User: The target is the meromycolate extension acyl carrier protein from *Escherichia coli*, and the starting binder is an antibody Fv.

Target: MSLMKKDILSKLQKTISDAKGIAIDDITYNTSFSQLSLDSLDLVELVVMVKKEYQVSLKPEDLVHFNNIEDVCNCIERASNI

Starting VH and VL: VH: QVQLVQSGAEVKKPGSSVKVSCKASGGNISTLDISWVRQAPGQGLEWMGWILSALDWINYAQKFQGRVIITADESSNTAYMELNSLKSEDTAVYYCAKQVAFYFLGAPGQSLIYMDIWGQGTMVTVSS VL: DIVLTQTPLSLPVSLGDQASISCRSSQSLLHVNGDNSLHWYLQKPGQSPKLLIYKASNRYSGVPDRFSGSGSGTDFTLKISRVEAEDLGVYFCSQGFRISSITFGAGTKLELK

Structure prediction before any mutation:
Amino acid sequence: MSLMKKDILSKLQKTISDAKGIAIDDITYNTSFSQLSLDSLDLVELVVMVKKEYQVSLKPEDLVHFNNIEDVCNCIERASNI
Amino acid sequence: QVQLVQSGAEVKKPGSSVKVSCKASGGNISTLDISWVRQAPGQGLEWMGWILSALDWINYAQKFQGRVIITADESSNTAYMELNSLKSEDTAVYYCAKQVAFYFLGAPGQSLIYMDIWGQGTMVTVSS
Amino acid sequence: DIVLTQTPLSLPVSLGDQASISCRSSQSLLHVNGDNSLHWYLQKPGQSPKLLIYKASNRYSGVPDRFSGSGSGTDFTLKISRVEAEDLGVYFCSQGFRISSITFGAGTKLELK
């Protein structure tokens, strides 16, 4: 894994843990979004965090196709041009 | 508490368009998830589409795709539904509603959506 | 599209009766997390619909406990343990299992005999 992917995972872990009360260590690259059941506020906060930290604008059509955390990490890494 | 107040009744001719407004109070429209539902006289409820404007995320019912435009204006705290090419069967009460939504990303387009706060409705009559 | 079939379409009652309304879905509404995407609304004459029950069995704020919802997957039931005059109107079940597809049952009119 690239250092950037590890940084993205860490930020996703914190955001999701704060929103859903899940322990950070239980959120891995393989964690399925279908098991998280994100509400509208959770999605907005996720999109805002990613925009703030990586200057990436996640689009709804990208969000609905993500199966797990790693898919989000890969999308952010590709869009950031790093 | 969020409240939704809609524009007044309209009488329209076939072939024209109508734009119904839905003003939010007690909350910001940009963070609200707004659905539009219509009810023809003596009939049941028919979903038209929804918007989550903070994400520019809009979904339309297949039946209305191409005729309906749903928007939101943060500065006026108002959502809008525009229905084009009106026909007599479009005569209905049009509701906006705040929805509560859970999204199961990765489970192909799955969600759990219900509407907890409704506007008062806007009667649109389409007659020649 | 997911079809919701409500039965009965008309339910005449006396005040104080128990009432039971069925909603059957053409596809399962059960998510992997155990939640069901099936909800109930009441529309009183001349009013907007109001939410009664969400996620099959949860009463919305301010809804009396004489209303209860049950069921999972494809078969769902709304019960009123003791009908009051304020309960009369049309009951709709609703699902939002797909992001782009929200549907309603045809409605059940609860009315006095």

Residues are numbered sequentially along each chain. Every structure here, and every statement about better or worse binding, is a computed prediction and not a measurement. The first candidate carries four mutations: D33→H in CDR-H1 and F102→T in CDR-H3 of VH, with V32→T and N33→Y in CDR-L1 of VL. How does it compare with the parent sequence?

Reply: It comes out far behind in the prediction, so the parent sequence stays as it is. VH H33 keeps the hydrogen bond that D33 makes to the target's S40, and VL Y33 even gains a hydrogen bond to S34, with packing on S34 and Q35. VH F102, however, packs on the target's D39, while T102 touches S37 instead. Losing that aromatic surface may contribute, but four mutations together can't be separated.

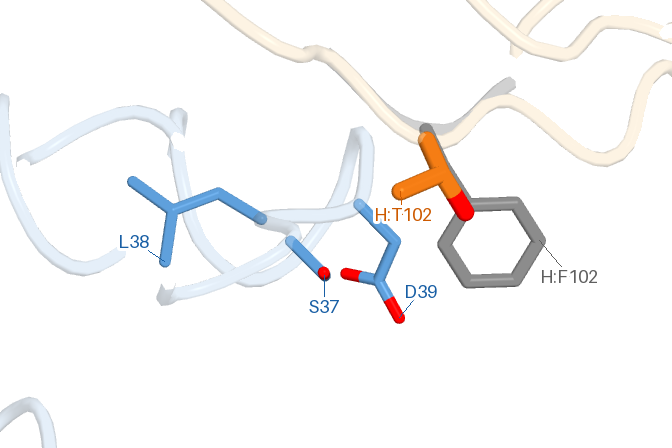
Close-up of VH F102→T, with the old side chain in gray, the new one in orange and the target's S37, L38 and D39 in blue. In every panel, a dashed line is a polar contact in that particular model; the text counts only contacts that most of the models share.

User: In CDR-H3, VH L105 lies against the target's F33, L63 and V64. What does L105→F do?

Reply: Predicted affinity is higher, and F105 enters the parent sequence. The phenylalanine keeps those nonpolar neighbors and adds L43, while VH Y103 gains a hydrogen bond to S40. The backbone hydrogen bond between L105 and S34 disappears, apparently an affordable loss. A likely reason is that a larger aromatic ring covers more of this greasy patch.

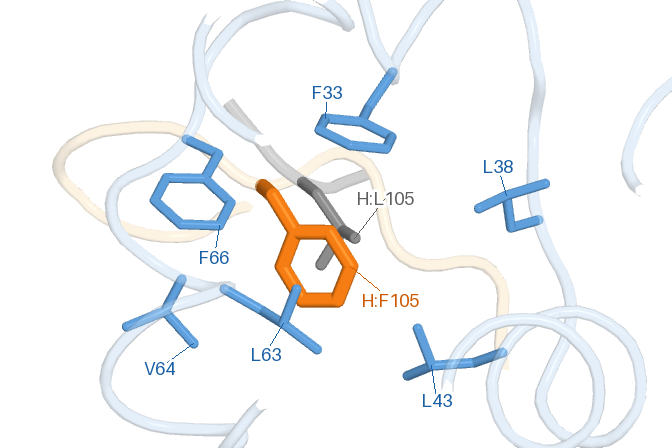
Close-up of VH L105→F with the target's F33, L38, L43, L63, V64 and F66.

User: Now the light chain. I99 in CDR-L3 sits near the target's V64. How does VL I99→N fare?

Reply: This mutation is predicted to impair binding, and the parent sequence is unchanged. I99 makes only a light contact with V64, and N99 makes no steady one. A polar amide is a poor partner for a nonpolar valine, which probably matters here. VH Y103 also loses its backbone hydrogen bond with L38 and its contacts with D39 and S40's hydrogen bond.

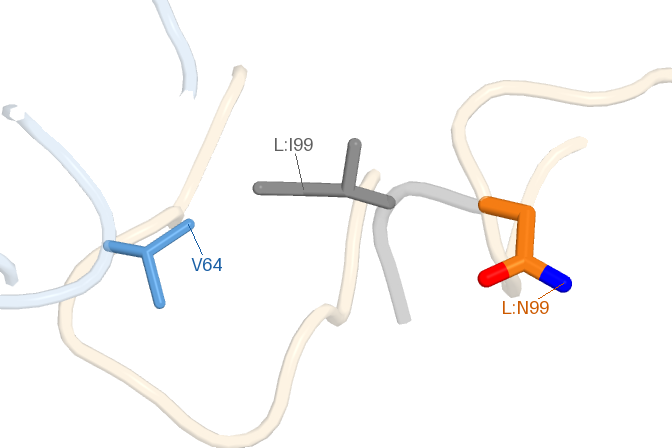
Close-up of VL I99→N with the target's V64.

User: Back to CDR-H1, where VH D33 hydrogen-bonds to the target's S40. What about D33→E, which keeps the negative charge on a longer side chain?

Reply: The candidate scores below the parent sequence, which therefore keeps D33. E33 still packs on S40 but no longer hydrogen-bonds to it, and VH Y103 loses its contacts with D39 and S40. The charge is the same, so the extra length may be what disturbs this arrangement.

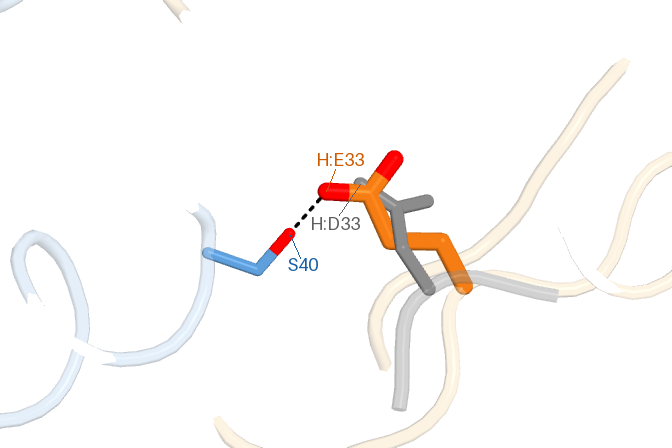
Close-up of VH D33→E with the target's S40.

User: The same D33→E can be combined with L55→I in CDR-H2 and with Y103→W and G106→L in CDR-H3, all in VH. What happens?

Reply: Together they are predicted to bind worse, and none is carried forward. This time E33 does hydrogen-bond to S40. Elsewhere, I55 touches V44 and V47 but loses L43 and P60, and W103 loses S40, to which Y103 both hydrogen-bonds and packs. L106 gives up G106's backbone hydrogen bonds with V64 and F66 for light contacts. Those losses fit the result, though no single mutation can be blamed.

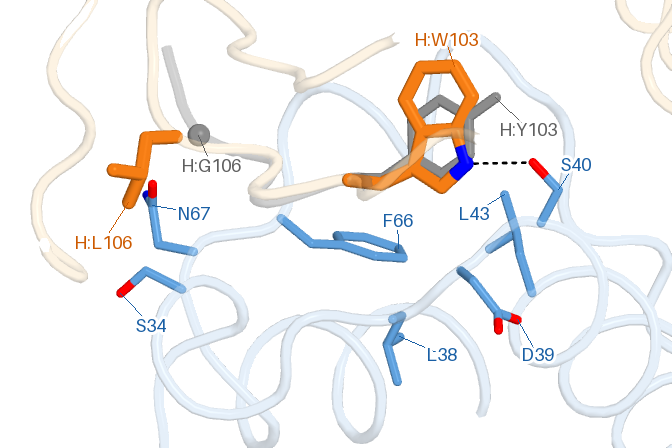
Close-up of VH Y103→W and G106→L with the target's S34, L38, D39, S40, L43, F66 and N67.

User: What does position 106 do on its own, with VH G106→Y?

Reply: Predicted affinity is much lower, so glycine stays. Y106 packs on the target's S34 and N67 and keeps the backbone hydrogen bond with F66, but the one with V64 is gone. VH Y103 and F104 also lose contacts with D39, S40 and S37. Glycine has no side chain, so a bulky ring here probably pushes the loop out of its place.

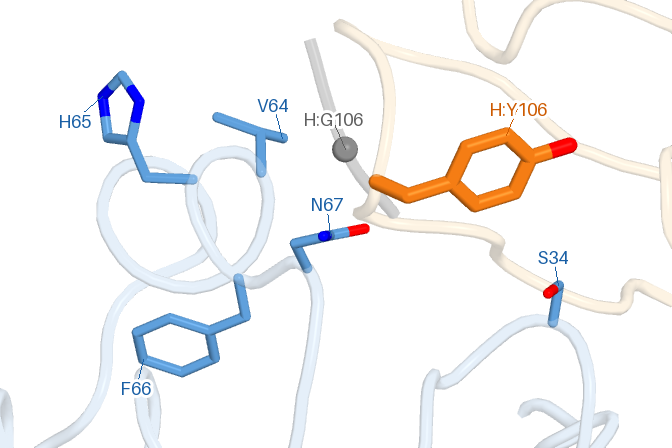
Close-up of VH G106→Y with the target's S34, V64, H65, F66 and N67.

User: Another candidate changes four VH residues: T31→I in CDR-H1, and Y103→D, F104→H and F105→D in CDR-H3. How does it do?

Reply: It falls far below the parent sequence, which is kept. The model can't place this binder reliably, so there are no new contacts to compare. In the parent, F105 covers F33, L43, L63 and V64, while Y103 and F104 reach the neighboring loop. Putting a charged aspartate against that nonpolar patch is a plausible cause, although the mutations were not separated.

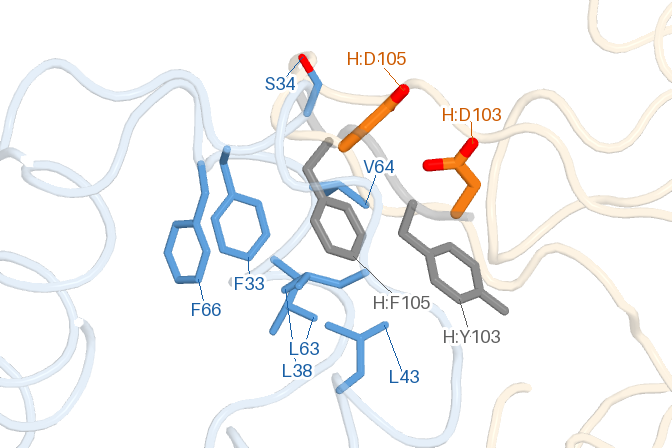
Close-up of VH F105→D and Y103→D with the target's F33, S34, L38, L43, L63, V64 and F66.

User: At VH position 33, what if the charge is reversed, with D33→K?

Reply: D33→K is predicted to bind far worse, and D33 remains. K33 only grazes S40, without the hydrogen bond. VH W57 picks up K59 and L63, but L52 loses S40, L55 loses L43 and F105 loses V64. Lysine's long, positively charged chain seems unable to stand in for the acid at S40.

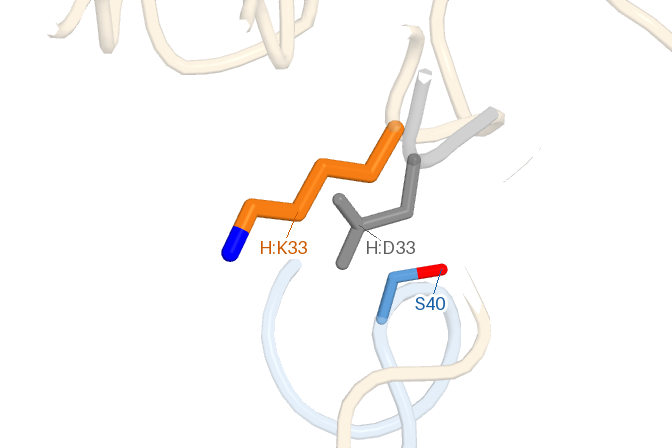
Close-up of VH D33→K with the target's S40.

User: And a VH set of D33→H, L52→Q and W57→I in the first two CDRs, plus Y103→H in CDR-H3?

Reply: The set comes out far behind in the prediction, leaving the parent sequence in place. Again there is no trustworthy pose. What the parent stands to lose is clear: L52 packs on S40, W57 covers L43, P60 and V64, and Y103 touches D39, S40 and L43. Less nonpolar surface at 52 and 57 may hurt, but the set doesn't show which change matters most.

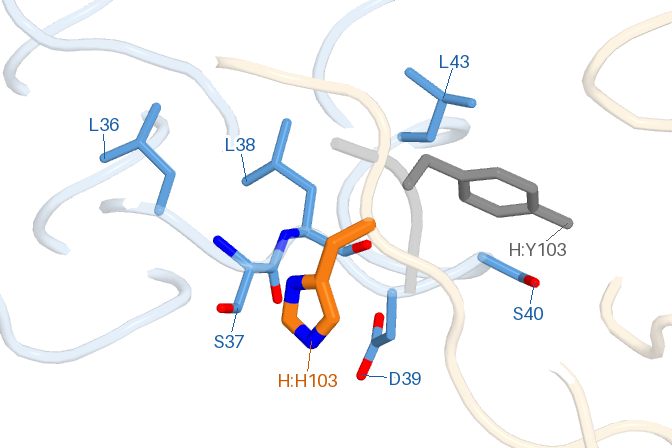
Close-up of VH Y103→H, laid onto the earlier design's pose, with the target's L36, S37, L38, D39, S40 and L43.

User: G106→Y can also be paired with F104→L in VH. What does the pair do?

Reply: The pair scores far below the parent sequence, so neither mutation is kept. L104 has no steady contact where F104 packs on S34 and S37, and Y106 merely brushes N67, without glycine's backbone hydrogen bonds. G106→Y alone was already predicted to be very harmful, so the share due to F104→L stays unknown.

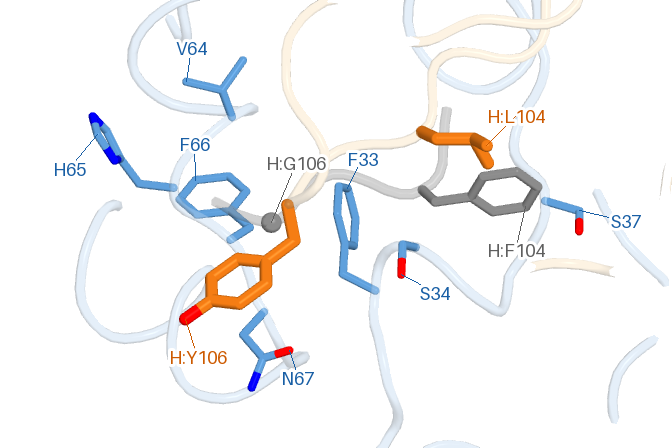
Close-up of VH F104→L and G106→Y with the target's F33, S34, S37, V64, H65, F66 and N67.

User: What if D33→E is instead joined by F104→Y in VH?

Reply: The pair comes out ahead in the prediction, and both mutations join the parent sequence. E33 hydrogen-bonds to S40 and also packs on it. Y104 rests on S34 and S37 just as F104 did, while VH Y103 lets go of S40. Since D33→E alone fell behind, F104→Y or the pairing probably makes the difference, but the contacts don't show how.

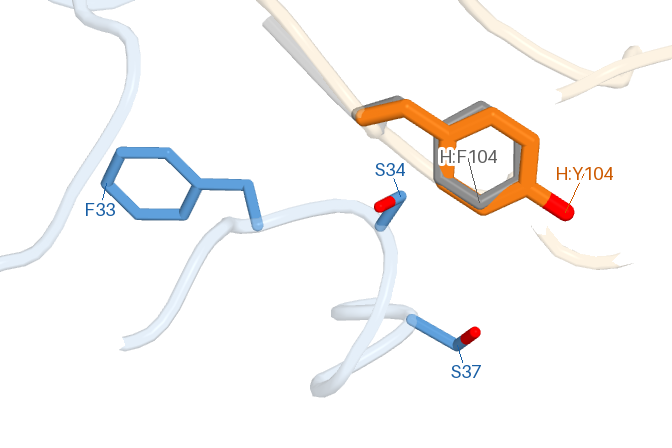
Close-up of VH F104→Y with the target's F33, S34 and S37.

User: Further along CDR-H3, VH G109 lies close to the target's V64. How does G109→Q compare?

Reply: It is predicted to impair binding severely, and G109 stays. Q109 packs on V64, but VH W57 and VL I99 both lose that same residue. The likely cost is a polar side chain taking the place of nonpolar ones on a valine.

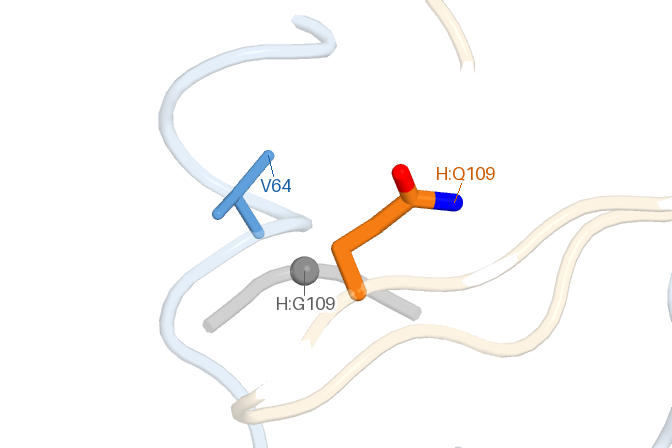
Close-up of VH G109→Q with the target's V64.

User: Consider G109→Q together with T31→I and E33→A in VH, and F97→Y in CDR-L3 of VL.

Reply: This candidate is predicted to bind far worse than the parent sequence, which doesn't change. A33 can't make E33's hydrogen bond to S40 and only skims that serine. I31 shifts to light contacts with L41 and V44, and VL position 97 touches nothing steadily before or after. VH Y103 regains S40, yet W57 and VL I99 lose V64 again. G109→Q was very harmful alone, so the others can't be judged.

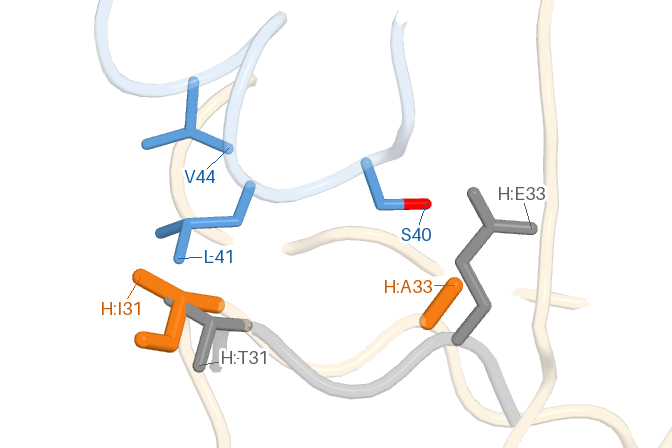
Close-up of VH T31→I and E33→A with the target's S40, L41 and V44.

User: In CDR-H2, VH A54 packs on the target's V44. What do A54→F and G106→L do together?

Reply: Predicted affinity is far lower, and both original residues are retained. F54 reaches V48 as well as V44, but E33 loses its hydrogen bond to S40 and L52 its contact with V44. L106 packs on S34 in place of glycine's backbone hydrogen bonds with V64 and F66. Extra bulk at either site could be the problem.

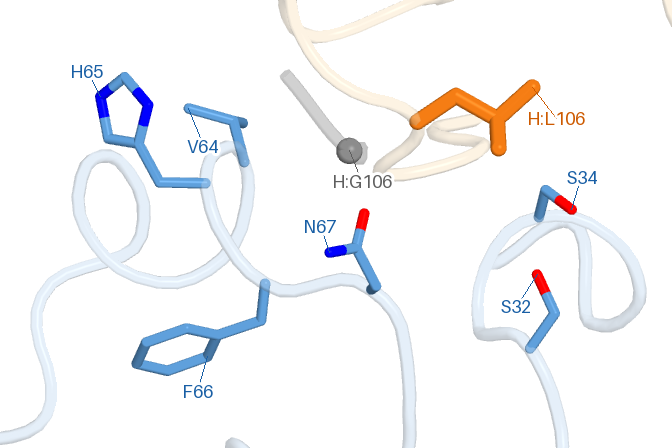
Close-up of VH G106→L with the target's S32, S34, V64, H65, F66 and N67.

User: VH L55 covers the target's L43, V44, V47 and P60. Does L55→I on its own change much?

Reply: It scores below the parent sequence, so leucine stays. I55 touches the same residues, F105 gains L38, and Y103 loses D39. Both side chains are nonpolar and equal in size, and the contacts barely explain the drop.

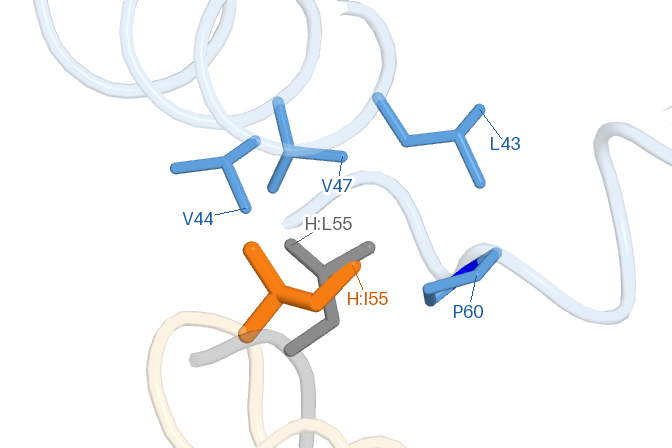
Close-up of VH L55→I with the target's L43, V44, V47 and P60.

User: And L55→I with A107→P in CDR-H3 of VH?

Reply: This one is level with the parent sequence in the prediction, so nothing is carried forward. I55 loses P60, but P107 packs on V64, H65 and N67, where A107 makes only light contact with H65 and N67. F105 gains a backbone hydrogen bond with S34 and contacts with L38 and P60, while W57, F102 and Y103 each lose a contact. Because L55→I alone fell behind, A107→P seems to make up the difference, perhaps through its larger nonpolar surface.

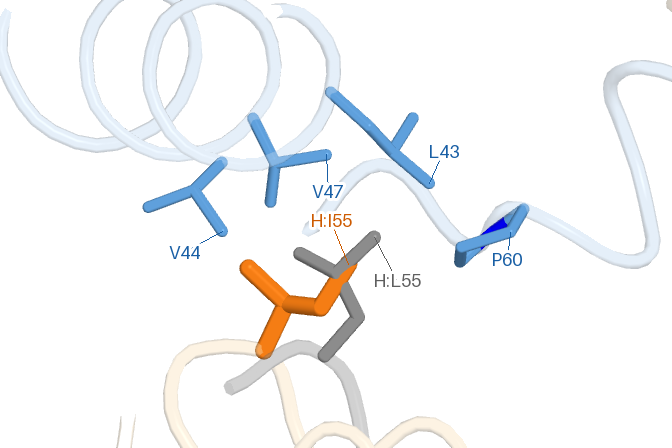
Close-up of VH L55→I with the target's L43, V44, V47 and P60.

User: What does a larger aliphatic side chain do at VH position 54, with A54→L?

Reply: A54→L is predicted to bind far worse, and alanine stays. L54 still packs on V44, and VL N33 even gains a hydrogen bond to S37, so the contacts don't account for the fall. Crowding by the bigger side chain is one possible reason.

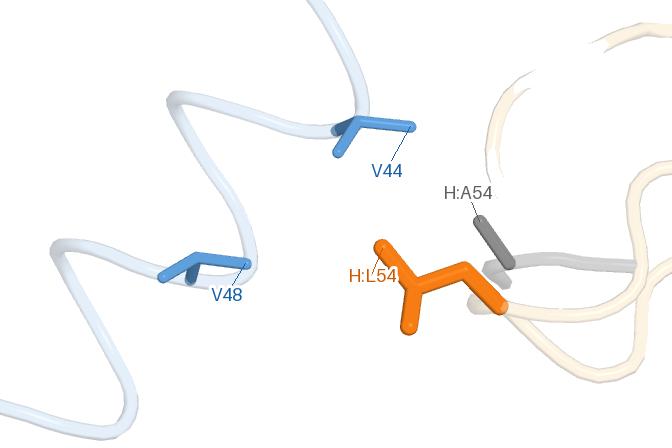
Close-up of VH A54→L with the target's V44 and V48.

User: Take L55→I and A107→P again, now with T31→I in VH and H31→V in CDR-L1 of VL. Where does that land?

Reply: The four together are predicted to improve binding, and they become part of the parent sequence. P107 again packs on V64, H65 and N67, and F105 has its backbone hydrogen bond with S34. VH Y104 now packs on L36 and hydrogen-bonds to S37. W57, F102 and Y103 lose a contact each. L55→I and A107→P alone only drew level, so T31→I, H31→V or both seem to help. I31 just grazes V44 and VL V31 touches nothing steadily, so the contacts don't say how.

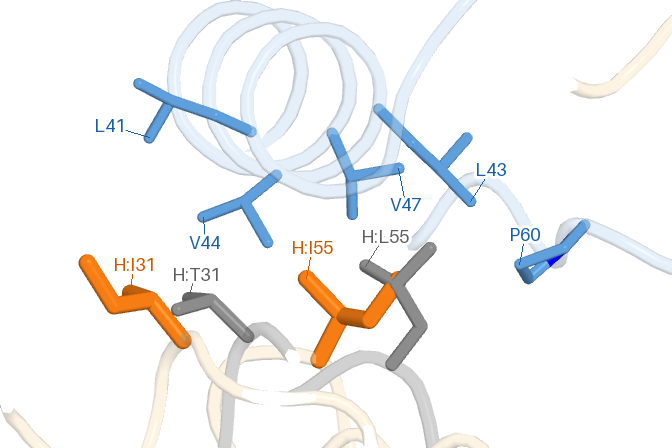
Close-up of VH L55→I and T31→I with the target's L41, L43, V44, V47 and P60.

User: Which design is the best overall?

Reply: That last candidate is, and its predicted affinity is far higher than the starting design's. It carries T31→I, D33→E, L55→I, F104→Y, L105→F and A107→P in VH, and H31→V in VL.

Best design, VH and VL: VH: QVQLVQSGAEVKKPGSSVKVSCKASGGNISILEISWVRQAPGQGLEWMGWILSAIDWINYAQKFQGRVIITADESSNTAYMELNSLKSEDTAVYYCAKQVAFYYFGPPGQSLIYMDIWGQGTMVTVSS VL: DIVLTQTPLSLPVSLGDQASISCRSSQSLLVVNGDNSLHWYLQKPGQSPKLLIYKASNRYSGVPDRFSGSGSGTDFTLKISRVEAEDLGVYFCSQGFRISSITFGAGTKLELK

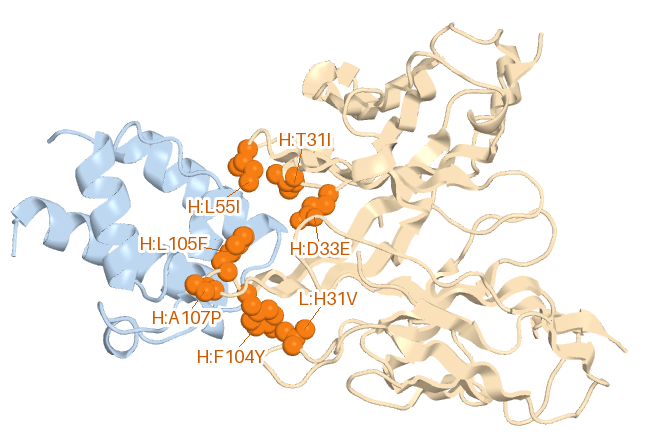
The whole final complex, with the target in pale blue, the binder in pale orange and the side chains that differ from the start as orange spheres.

User: So what does this target want from a binder?

Reply: The predictions favor a nonpolar center with a few polar anchors around it. VH F105 is the core: an aromatic ring over the target's F33, L38, L43, P60 and L63, predicted to be better than leucine. Beside it, VH 55 needs a branched aliphatic residue against L43, V44 and V47. Leucine beats isoleucine when swapped alone, yet isoleucine works in the final combination. W57 adds cover on L43 and P60, though its replacement was only tried within a group.

At VH 33, an acid that hydrogen-bonds to S40 is favored. Lysine does badly, and whether aspartate or glutamate is better depends on the surroundings. Tyrosine at VH 104 suits the polar S37, though it was only tested alongside D33→E. F102 and Y103 reach D39 and L38, and every group that altered either one fell behind. Proline at VH 107 appears useful against V64, H65 and N67.

What to avoid is clearer. VH 54 should stay small, since leucine there is predicted to be very harmful. VH 106 and 109 should stay glycine: tyrosine at 106 and glutamine at 109 each cost a great deal alone. Near V64, VL I99 should remain nonpolar, because asparagine weakens the prediction. A new contact is not enough in itself, as several losing candidates gained one while disturbing their neighbors.